# A nanobody against a RelE/ParE family toxin

The target is a type II toxin-antitoxin system RelE/ParE family toxin from Micrococcaceae.

Target sequence: MSGYTPLLTEAALRALAGLSPRTAGPLLAFVCGSLAGDPRHRSHQLRGELADCRSARRGDYRVLIVLDEESRTMSVADISPRTTVYRTSQRCG

Starting nanobody, numbered sequentially along the chain: DVQLVESGGGSVQAGGSLRLSCAASGRTSSIFLMAWFRQAPGKEREFVVAIFWSSGSTSYADSVKGRFTISVDNAKDTVYLQMNSLKPEDTAVYYCAALPPNRRTNLWGFYWGLGTQVTVSS

Co-folded model of the target and the binder:
């Protein structure tokens, strides 16, 4: 029984770097912990152009992920405020 | 690419102090952040503290704020966790983690140590 290995894209890494330390720590804990451990229950599939993504919420933030079942990896494609309109240039995965 | 070795764990009475070390080797110049996590028996792994390498900014879990301090020795590629005013609930295996940024692959993965046991008795 294992979750997924979390990986971060450059976009997700830069998003973390742009957050206050008070905000970044809990998001890191979420990504490395409960989200990676059971991402299908802790996220939902998006629609339309982002259908390859899943979205998870932690507090005021949304984490976009892509799962690869063959490698059992969870790539974090974006981290943004929950109220942010979808980022048009961000590819899921 | 990065290997992490924790040390400094042990047993201490409540109210005591311990200092954990995490020595990093390999491609350490590319590390974006380092962090400590802990895991008690039967519980999920819990975030303790992170330090962002370039800015020196730190983020502590609320449960350890004011009691734990992270520091860095760049000459030795080593991070330290000074744990003061220890409580029985701090008992756990403590894991060091590193997240090197890698512009060439556009993906970053966490590297983990094997952990060091901390036991705090009443």
């Amino acid at each position: 029984m294992s979750g997924y290995t979390p990986l971060l894209t450059e976009a997700a890494l830069r998003a973390l770097a742009g957050l206050s330390p008070r905000t970044a720590g809990p998001l890191l804990a979420f990504v490395c912990g409960s989200l990676a451990g059971d991402p299908r229950h802790r996220s939902h599939q998006l629609r339309g152009e982002l259908a390859d993504c899943r979205s998870a919420r932690r507090g005021d933030y949304r984490v976009l992920i892509v799962l690869d079942e063959e490698s059992r990896t969870m790539s974090v494609a974006d981290i943004s405020p929950r109220t942010t309109v979808y980022r048009t240039s961000q590819r899921c995965g | 690419d990065v290997q992490l070795v924790e040390s400094g764990g042990g047993s201490v009475q409540a109210g005591g102090s311990l200092r954990l070390s995490c020595a990093a080797s390999g491609r350490t110049s590319s590390i974006f952040l380092m962090a400590w996590f802990r895991q008690a028996p039967g519980k999920e792994r819990e975030f303790v503290v992170a330090i962002f390498w370039s800015s020196g900014s730190t983020s502590y879990a609320d449960s350890v704020k004011g009691r734990f301090t992270i520091s860095v020795d760049n000459a030795k590629d080593t991070v330290y966790l000074q744990m003061n005013s220890l409580k029985p609930e701090d008992t756990a295996v403590y894991y060091c983690a590193a997240l090197p940024p890698n512009r060439r692959t556009n993906l970053w993965g966490f590297y983990w140590g094997l952990g060091t046991q901390v036991t705090v008795s009443s």

Every structure and binding outcome described here is computed rather than measured.

## Variant 1

The binder's Ser54 in CDR2 changes to Ala, and Asn102 in CDR3 to Asp. Neither original residue has a lasting contact with the target. The pair is predicted to diminish binding, and the complex cannot be placed reliably. Contacts offer no explanation, so the starting nanobody remains the working design.

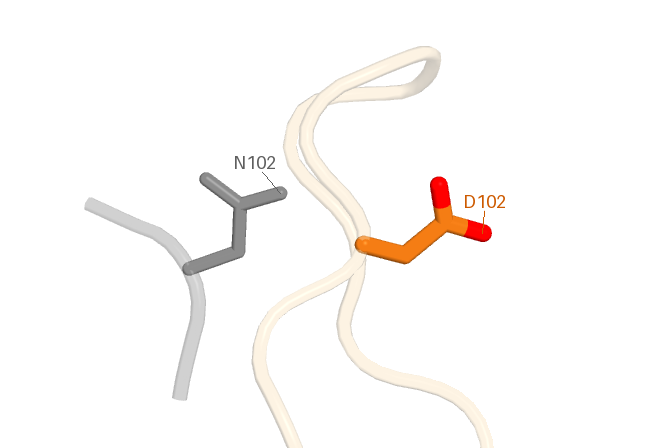
Asn102 to Asp, overlaid on the earlier pose, with the old side chain gray and the new one orange; target residues, blue in close-ups, are too distant to appear. Throughout, dashed lines are the polar contacts of just the one model drawn; the discussion ignores those that don't recur across predictions.

## Variant 2

Phe32 to Ile replaces a CDR1 ring that rests on the target's helical Leu13 and Ala17. Predicted binding falls sharply, and no dependable pose emerges. Ile is also hydrophobic, but its branching near the backbone may suit this spot poorly.

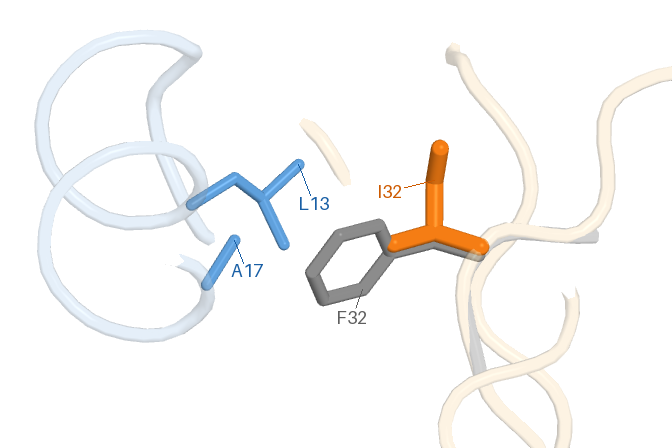
Phe32 to Ile beside target Leu13 and Ala17.

## Variant 3

Pro101 to Ile alters a CDR3 residue with no regular target contact. The substitution is predicted to diminish binding greatly, leaving the pose uncertain. Proline restricts the backbone, so it may shape the loop without touching the target.

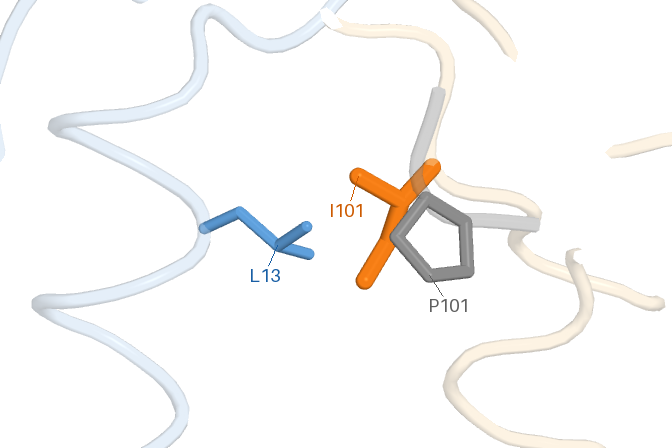
Pro101 to Ile, overlaid on the earlier pose, near target Leu13.

## Variant 4

Leu33 to Val shortens a CDR1 side chain that meets target Leu28. A large loss of binding is predicted, with no trustworthy placement. Val may lack the reach or shape to maintain the contact between the leucines.

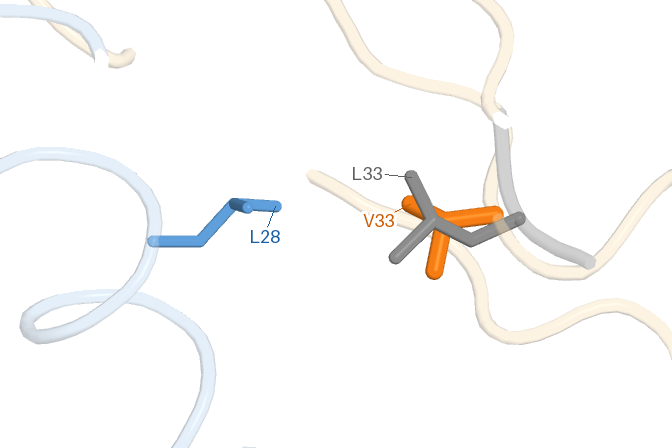
Leu33 to Val beside target Leu28.

## Variant 5

Asn102 to Asp returns, now with Arg103 to Ser. Neither original CDR3 residue holds on to the target. This variant is predicted to diminish binding. Asp102 grazes target Leu7, Ser103 stays clear, and the binder's Trp108 loses its packing against target Leu8. That loss or the more negative loop could be responsible, though neither substitution is tested alone.

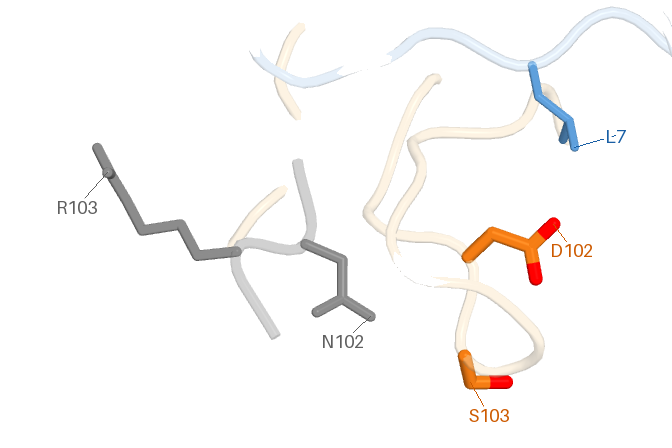
Asn102 to Asp and Arg103 to Ser near target Leu7, with the old binder overlaid on the new pose.

## Variant 6

Pro101 to Ala puts a small side chain at this noncontacting CDR3 position. Modelled binding drops steeply, and the pose is again unresolved. Since Ala and Ile both fare badly, loss of proline's backbone constraint is a likelier cause than added bulk.

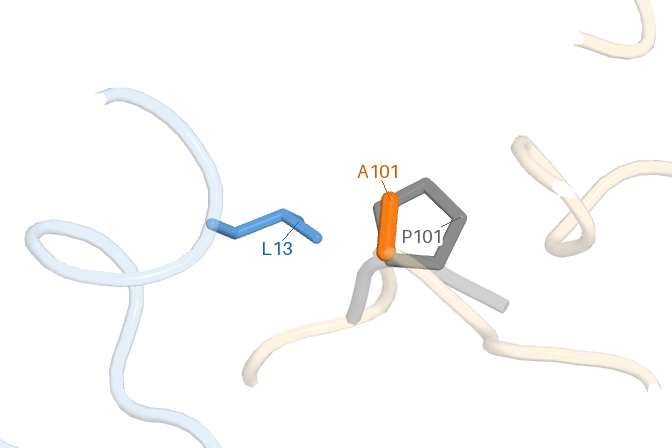
Pro101 to Ala, overlaid on the earlier pose, near target Leu13.

## Variant 7

Ser57 to Asn in CDR2 accompanies Asn106 to Gly in CDR3. Ser57 brushes target Pro21, while Asn106 skims target Leu8, Thr9 and Glu10. Together they are predicted to boost binding, and this becomes the working design.

Neither new residue makes a steady contact. The binder's Phe52 also loses its packing with target Ala24, and Trp108 with target Leu8, so these contacts do not explain the gain. Glycine may let CDR3 turn more easily, but the credit cannot be divided.

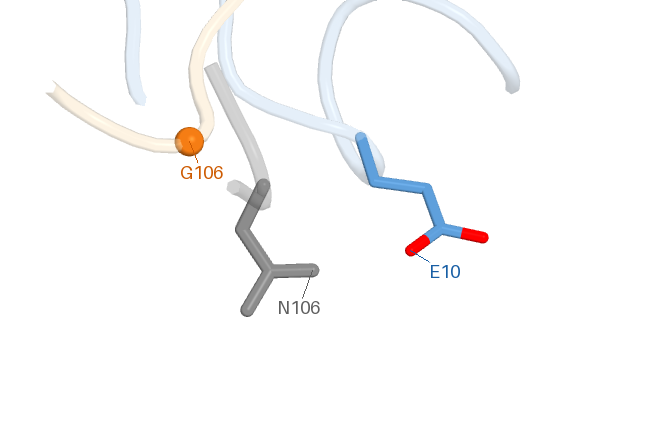
Asn106 to Gly near target Glu10.

## Variant 8

Phe32 to Met and Leu33 to Phe change the CDR1 neighbors that cover target Leu13, Ala17 and Leu28. The combination is predicted to diminish binding severely and yields no convincing complex. Both replacements are hydrophobic, suggesting that shape matters here too.

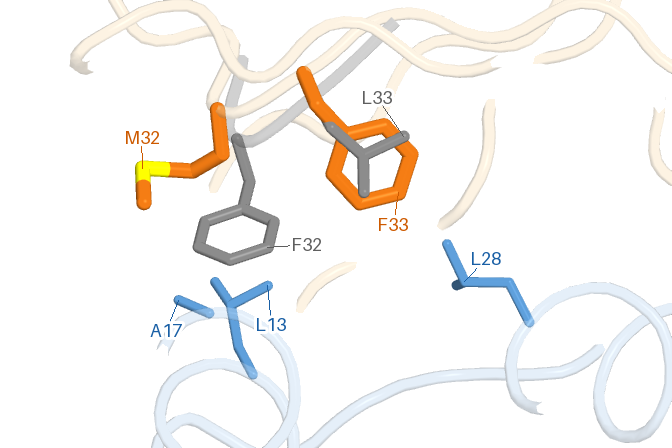
Phe32 to Met and Leu33 to Phe with target Leu13, Ala17 and Leu28.

## Variant 9

Leu107 to Ile rearranges a CDR3 side chain lying along target Leu7, Leu8 and Thr9. Binding is predicted to weaken greatly, and the docking becomes unreliable. The residues are isomers, so moving the branch closer to the backbone probably disturbs the fit against this strand.

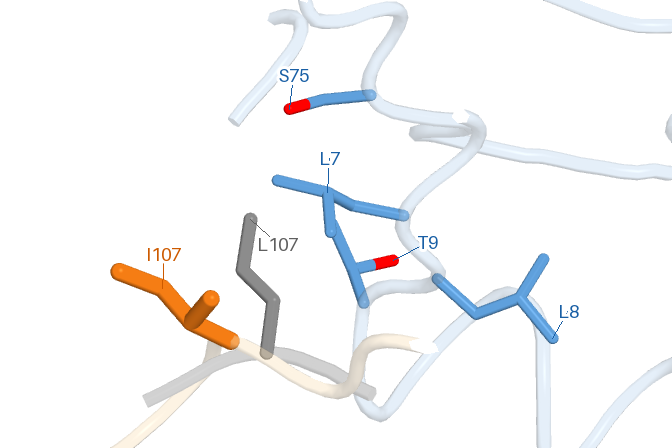
Leu107 to Ile with target Leu7, Leu8, Thr9 and Ser75.

## Variant 10

Phe32 to Tyr is paired with Gly109 to Thr. Phe32 covers target Leu13 and Ala17, and Gly109 in CDR3 lightly touches target Pro6 and Leu7. The variant is predicted to diminish binding.

Tyr32 keeps the packing with target Leu13 and hydrogen bonds to the backbone of Leu13 and Ala17. Thr109 hydrogen bonds to the backbone of target Pro6, but the binder's Phe110 loses its packing there. The new bonds may not repay the lost nonpolar contact and the cost of stripping water from hydroxyls.

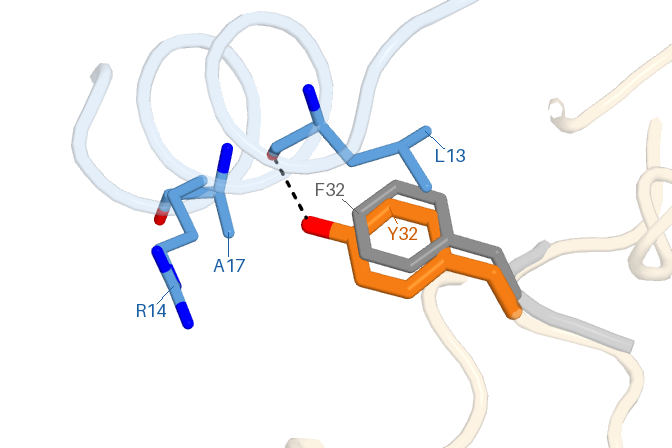
Phe32 to Tyr with target Leu13, Arg14 and Ala17.

## Variant 11

Leu99 to Lys alters a CDR3 residue in slight contact with target Leu8 and Leu13. The prediction is a steep decline in binding, without a settled pose. A charge probably sits badly beside these leucines, which cannot compensate for its lost water.

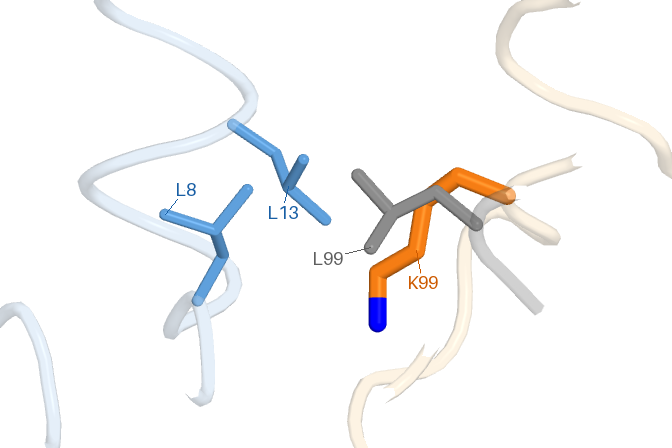
Leu99 to Lys near target Leu8 and Leu13.

## Variant 12

Phe32 to Met is tried with Leu33 to Trp, again changing the contacts with target Leu13, Ala17 and Leu28. This is predicted to diminish binding markedly, and no credible arrangement appears. Trp may crowd the site, although Met32 could share the blame.

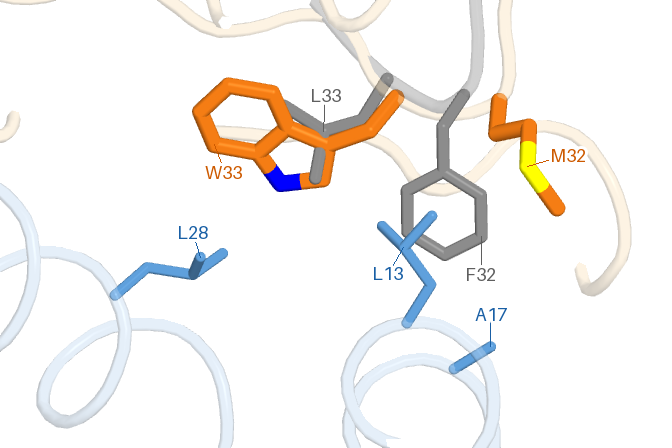
Phe32 to Met and Leu33 to Trp with target Leu13, Ala17 and Leu28.

## Variant 13

Leu33 to Met comes with Phe110 to Val. Both original residues contact target Leu28, and Phe110 in CDR3 also reaches target Pro6 and Cys32. Computed binding is far weaker, and the pose doubtful. Val probably cannot span strand and helix as the ring does, but Met33 may contribute as well.

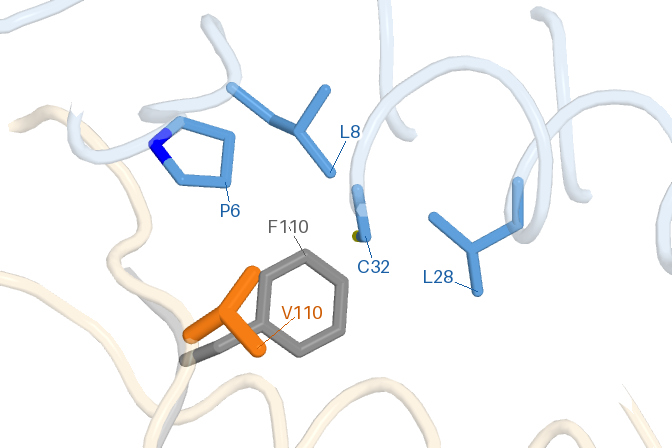
Phe110 to Val with target Pro6, Leu8, Leu28 and Cys32.

## Variant 14

Trp108 to Lys replaces a CDR3 residue that lies against target Thr9, Glu10 and Leu13 and forms a backbone-to-backbone hydrogen bond with target Leu8. It is predicted to diminish binding greatly, with no secure placement. Lys could in principle pair with the target's glutamate, but the broad indole surface appears to matter more.

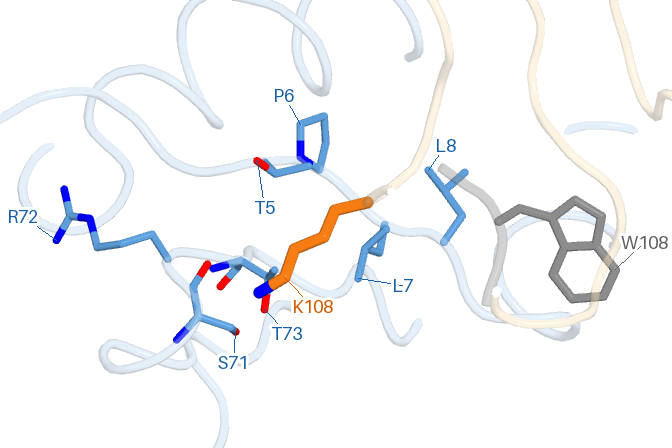
Trp108 to Lys, overlaid on the earlier pose, near target residues including Pro6, Leu7 and Leu8.

## Variant 15

Phe52 to Leu and Leu107 to Val shrink two side chains. Phe52 in CDR2 rests on target Leu16 and Ala17, and Leu107 on target Leu7, Leu8 and Thr9. A major loss of binding is predicted, and the orientation is uncertain. Val branches early, as Ile does, which may again hurt at position 107, though the lost ring could also matter.

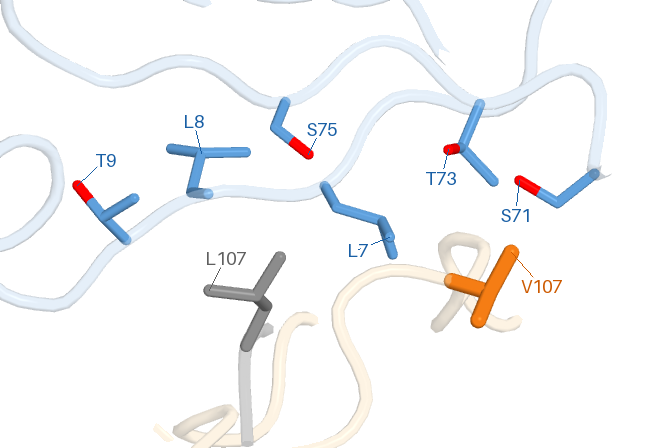
Leu107 to Val, overlaid on the earlier pose, near target Leu7, Leu8 and Thr9.

## Variant 16

Gly109 to Ala joins Phe110 to His. The glycine skirts target Pro6 and Leu7, while Phe110 bridges target Pro6, Leu28 and Cys32. The pair is predicted to diminish binding heavily and gives no reliable model. A polar ring may suit this nonpolar patch poorly, and position 109 may have little room for a side chain.

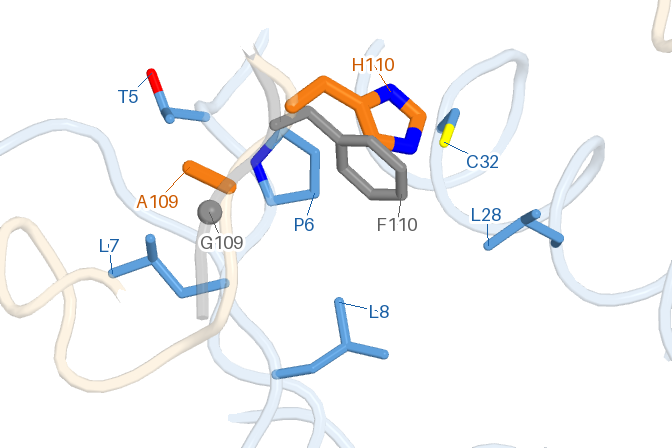
Gly109 to Ala and Phe110 to His, overlaid on the earlier pose, near target Pro6, Leu7, Leu28 and Cys32.

## Variant 17

Pro100 to Ala changes a CDR3 residue with no persistent target contact. It is predicted to boost binding greatly and enters the working design.

Ala100 makes no steady contact either, but the binder's Asn102 and Thr105 now meet target Leu7. Trp108 regains its packing with target Leu8 while leaving Thr9 and Glu10. Releasing this proline's constraint probably lets the loop settle against the strand, whereas the same substitution at neighboring Pro101 has the opposite predicted effect.

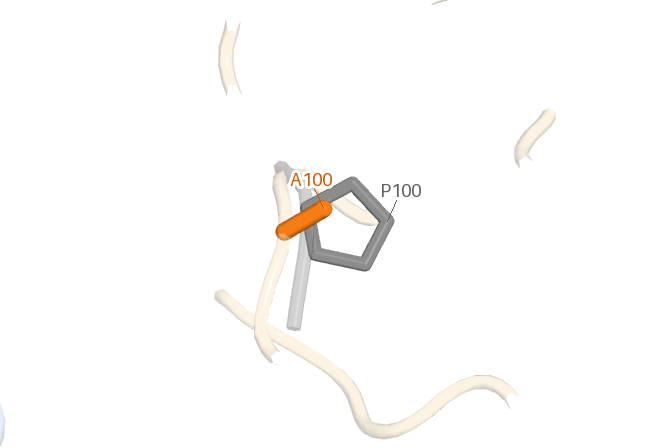
Pro100 to Ala, with no target residue close enough to show.

## Variant 18

Leu33 to Ile is combined with Phe52 to Asn. Leu33 sits against target Leu28, and Phe52 now only grazes target Ala17. Predicted binding declines drastically, with no well-defined pose. Ile may misfit as Val seems to, and polar Asn may be a poor partner for the nonpolar helix face.

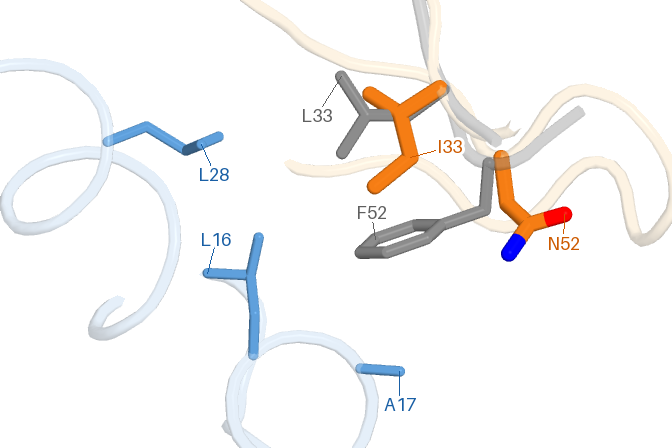
Leu33 to Ile and Phe52 to Asn, overlaid on the earlier pose, near target Leu16, Ala17 and Leu28.

## Variant 19

Phe32 to Ala accompanies Thr105 to Val. Phe32 contacts target Leu13 and Ala17, and Thr105 in CDR3 contacts target Leu7. The pair is predicted to boost binding, and both substitutions are kept.

Ala32 still touches target Leu13, and Val105 offers target Leu7 a methyl in place of a hydroxyl. The binder's Phe52 gains target Leu16, Trp108 regains target Glu10, and Ser59 hydrogen bonds to the backbone of target Gly25. Meanwhile, Leu99 slips from target Leu13 and Asn102 from target Leu7. A smaller residue 32 may let the binder reseat, or Val105 may supply the gain; neither is isolated.

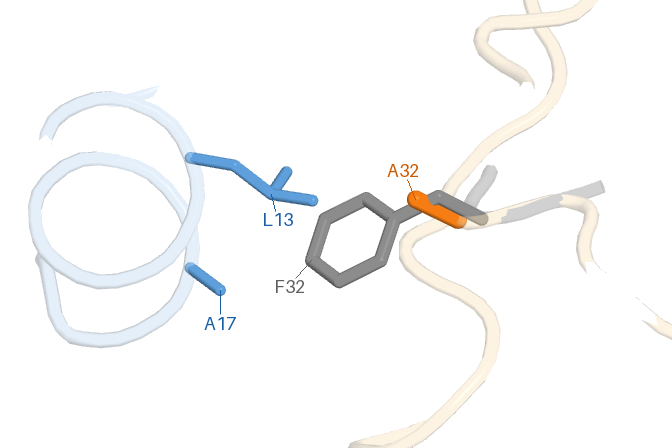
Phe32 to Ala with target Leu13 and Ala17.

## What this target wants from a binder

The best design is variant 19, carrying Phe32 to Ala, Ser57 to Asn, Pro100 to Ala, Thr105 to Val and Asn106 to Gly. Its interface is modelled with confidence, and its predicted binding is far better than at the start.

Final sequence: DVQLVESGGGSVQAGGSLRLSCAASGRTSSIALMAWFRQAPGKEREFVVAIFWSSGNTSYADSVKGRFTISVDNAKDTVYLQMNSLKPEDTAVYYCAALAPNRRVGLWGFYWGLGTQVTVSS

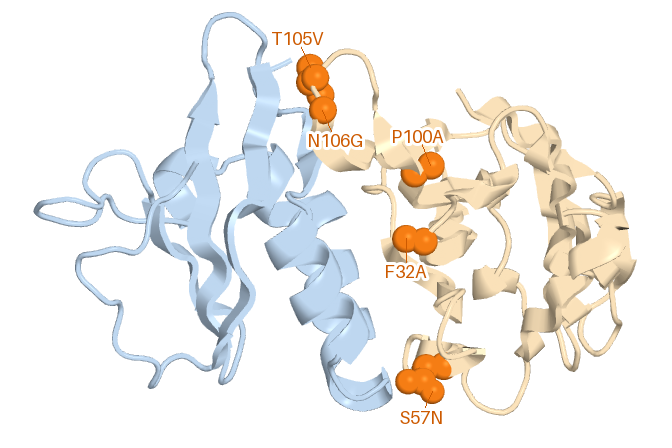
The final complex, with the target pale blue, the binder pale orange and the changed side chains as orange spheres.

The predictions favor a largely nonpolar surface spanning the target's strand and helices. Along the strand, binder Val105 and Leu107 cover target Leu7. Trp108 lies against target Leu8, Glu10 and Leu13, hydrogen bonding to Glu10 and the Leu8 backbone. Phe110 links target Pro6 and Leu8 to Leu28 and Cys32. Leucine at 107 and large aromatics at 108 and 110 look best retained.

On the helices, binder Leu33 meets target Leu28, and Phe52 covers target Leu16, Ala17 and Ala24. Framework Phe37 contacts target Cys32, and Phe47 contacts target Gly25 and Ala29, though neither is varied. Binder Asn57 and Ser59 rest on target Pro21, with Ser59 hydrogen bonding to the target backbone. Position 32 can be as small as Ala, at least alongside Val105.

Within CDR3, the predictions favor Ala100 beside Pro101, with glycines at 106 and 109 on less direct evidence. They argue against Lys at 99 or 108, early-branching side chains at 32, 33 or 107, and, more tentatively, Asp102 or trading nonpolar packing for extra hydrogen bonds.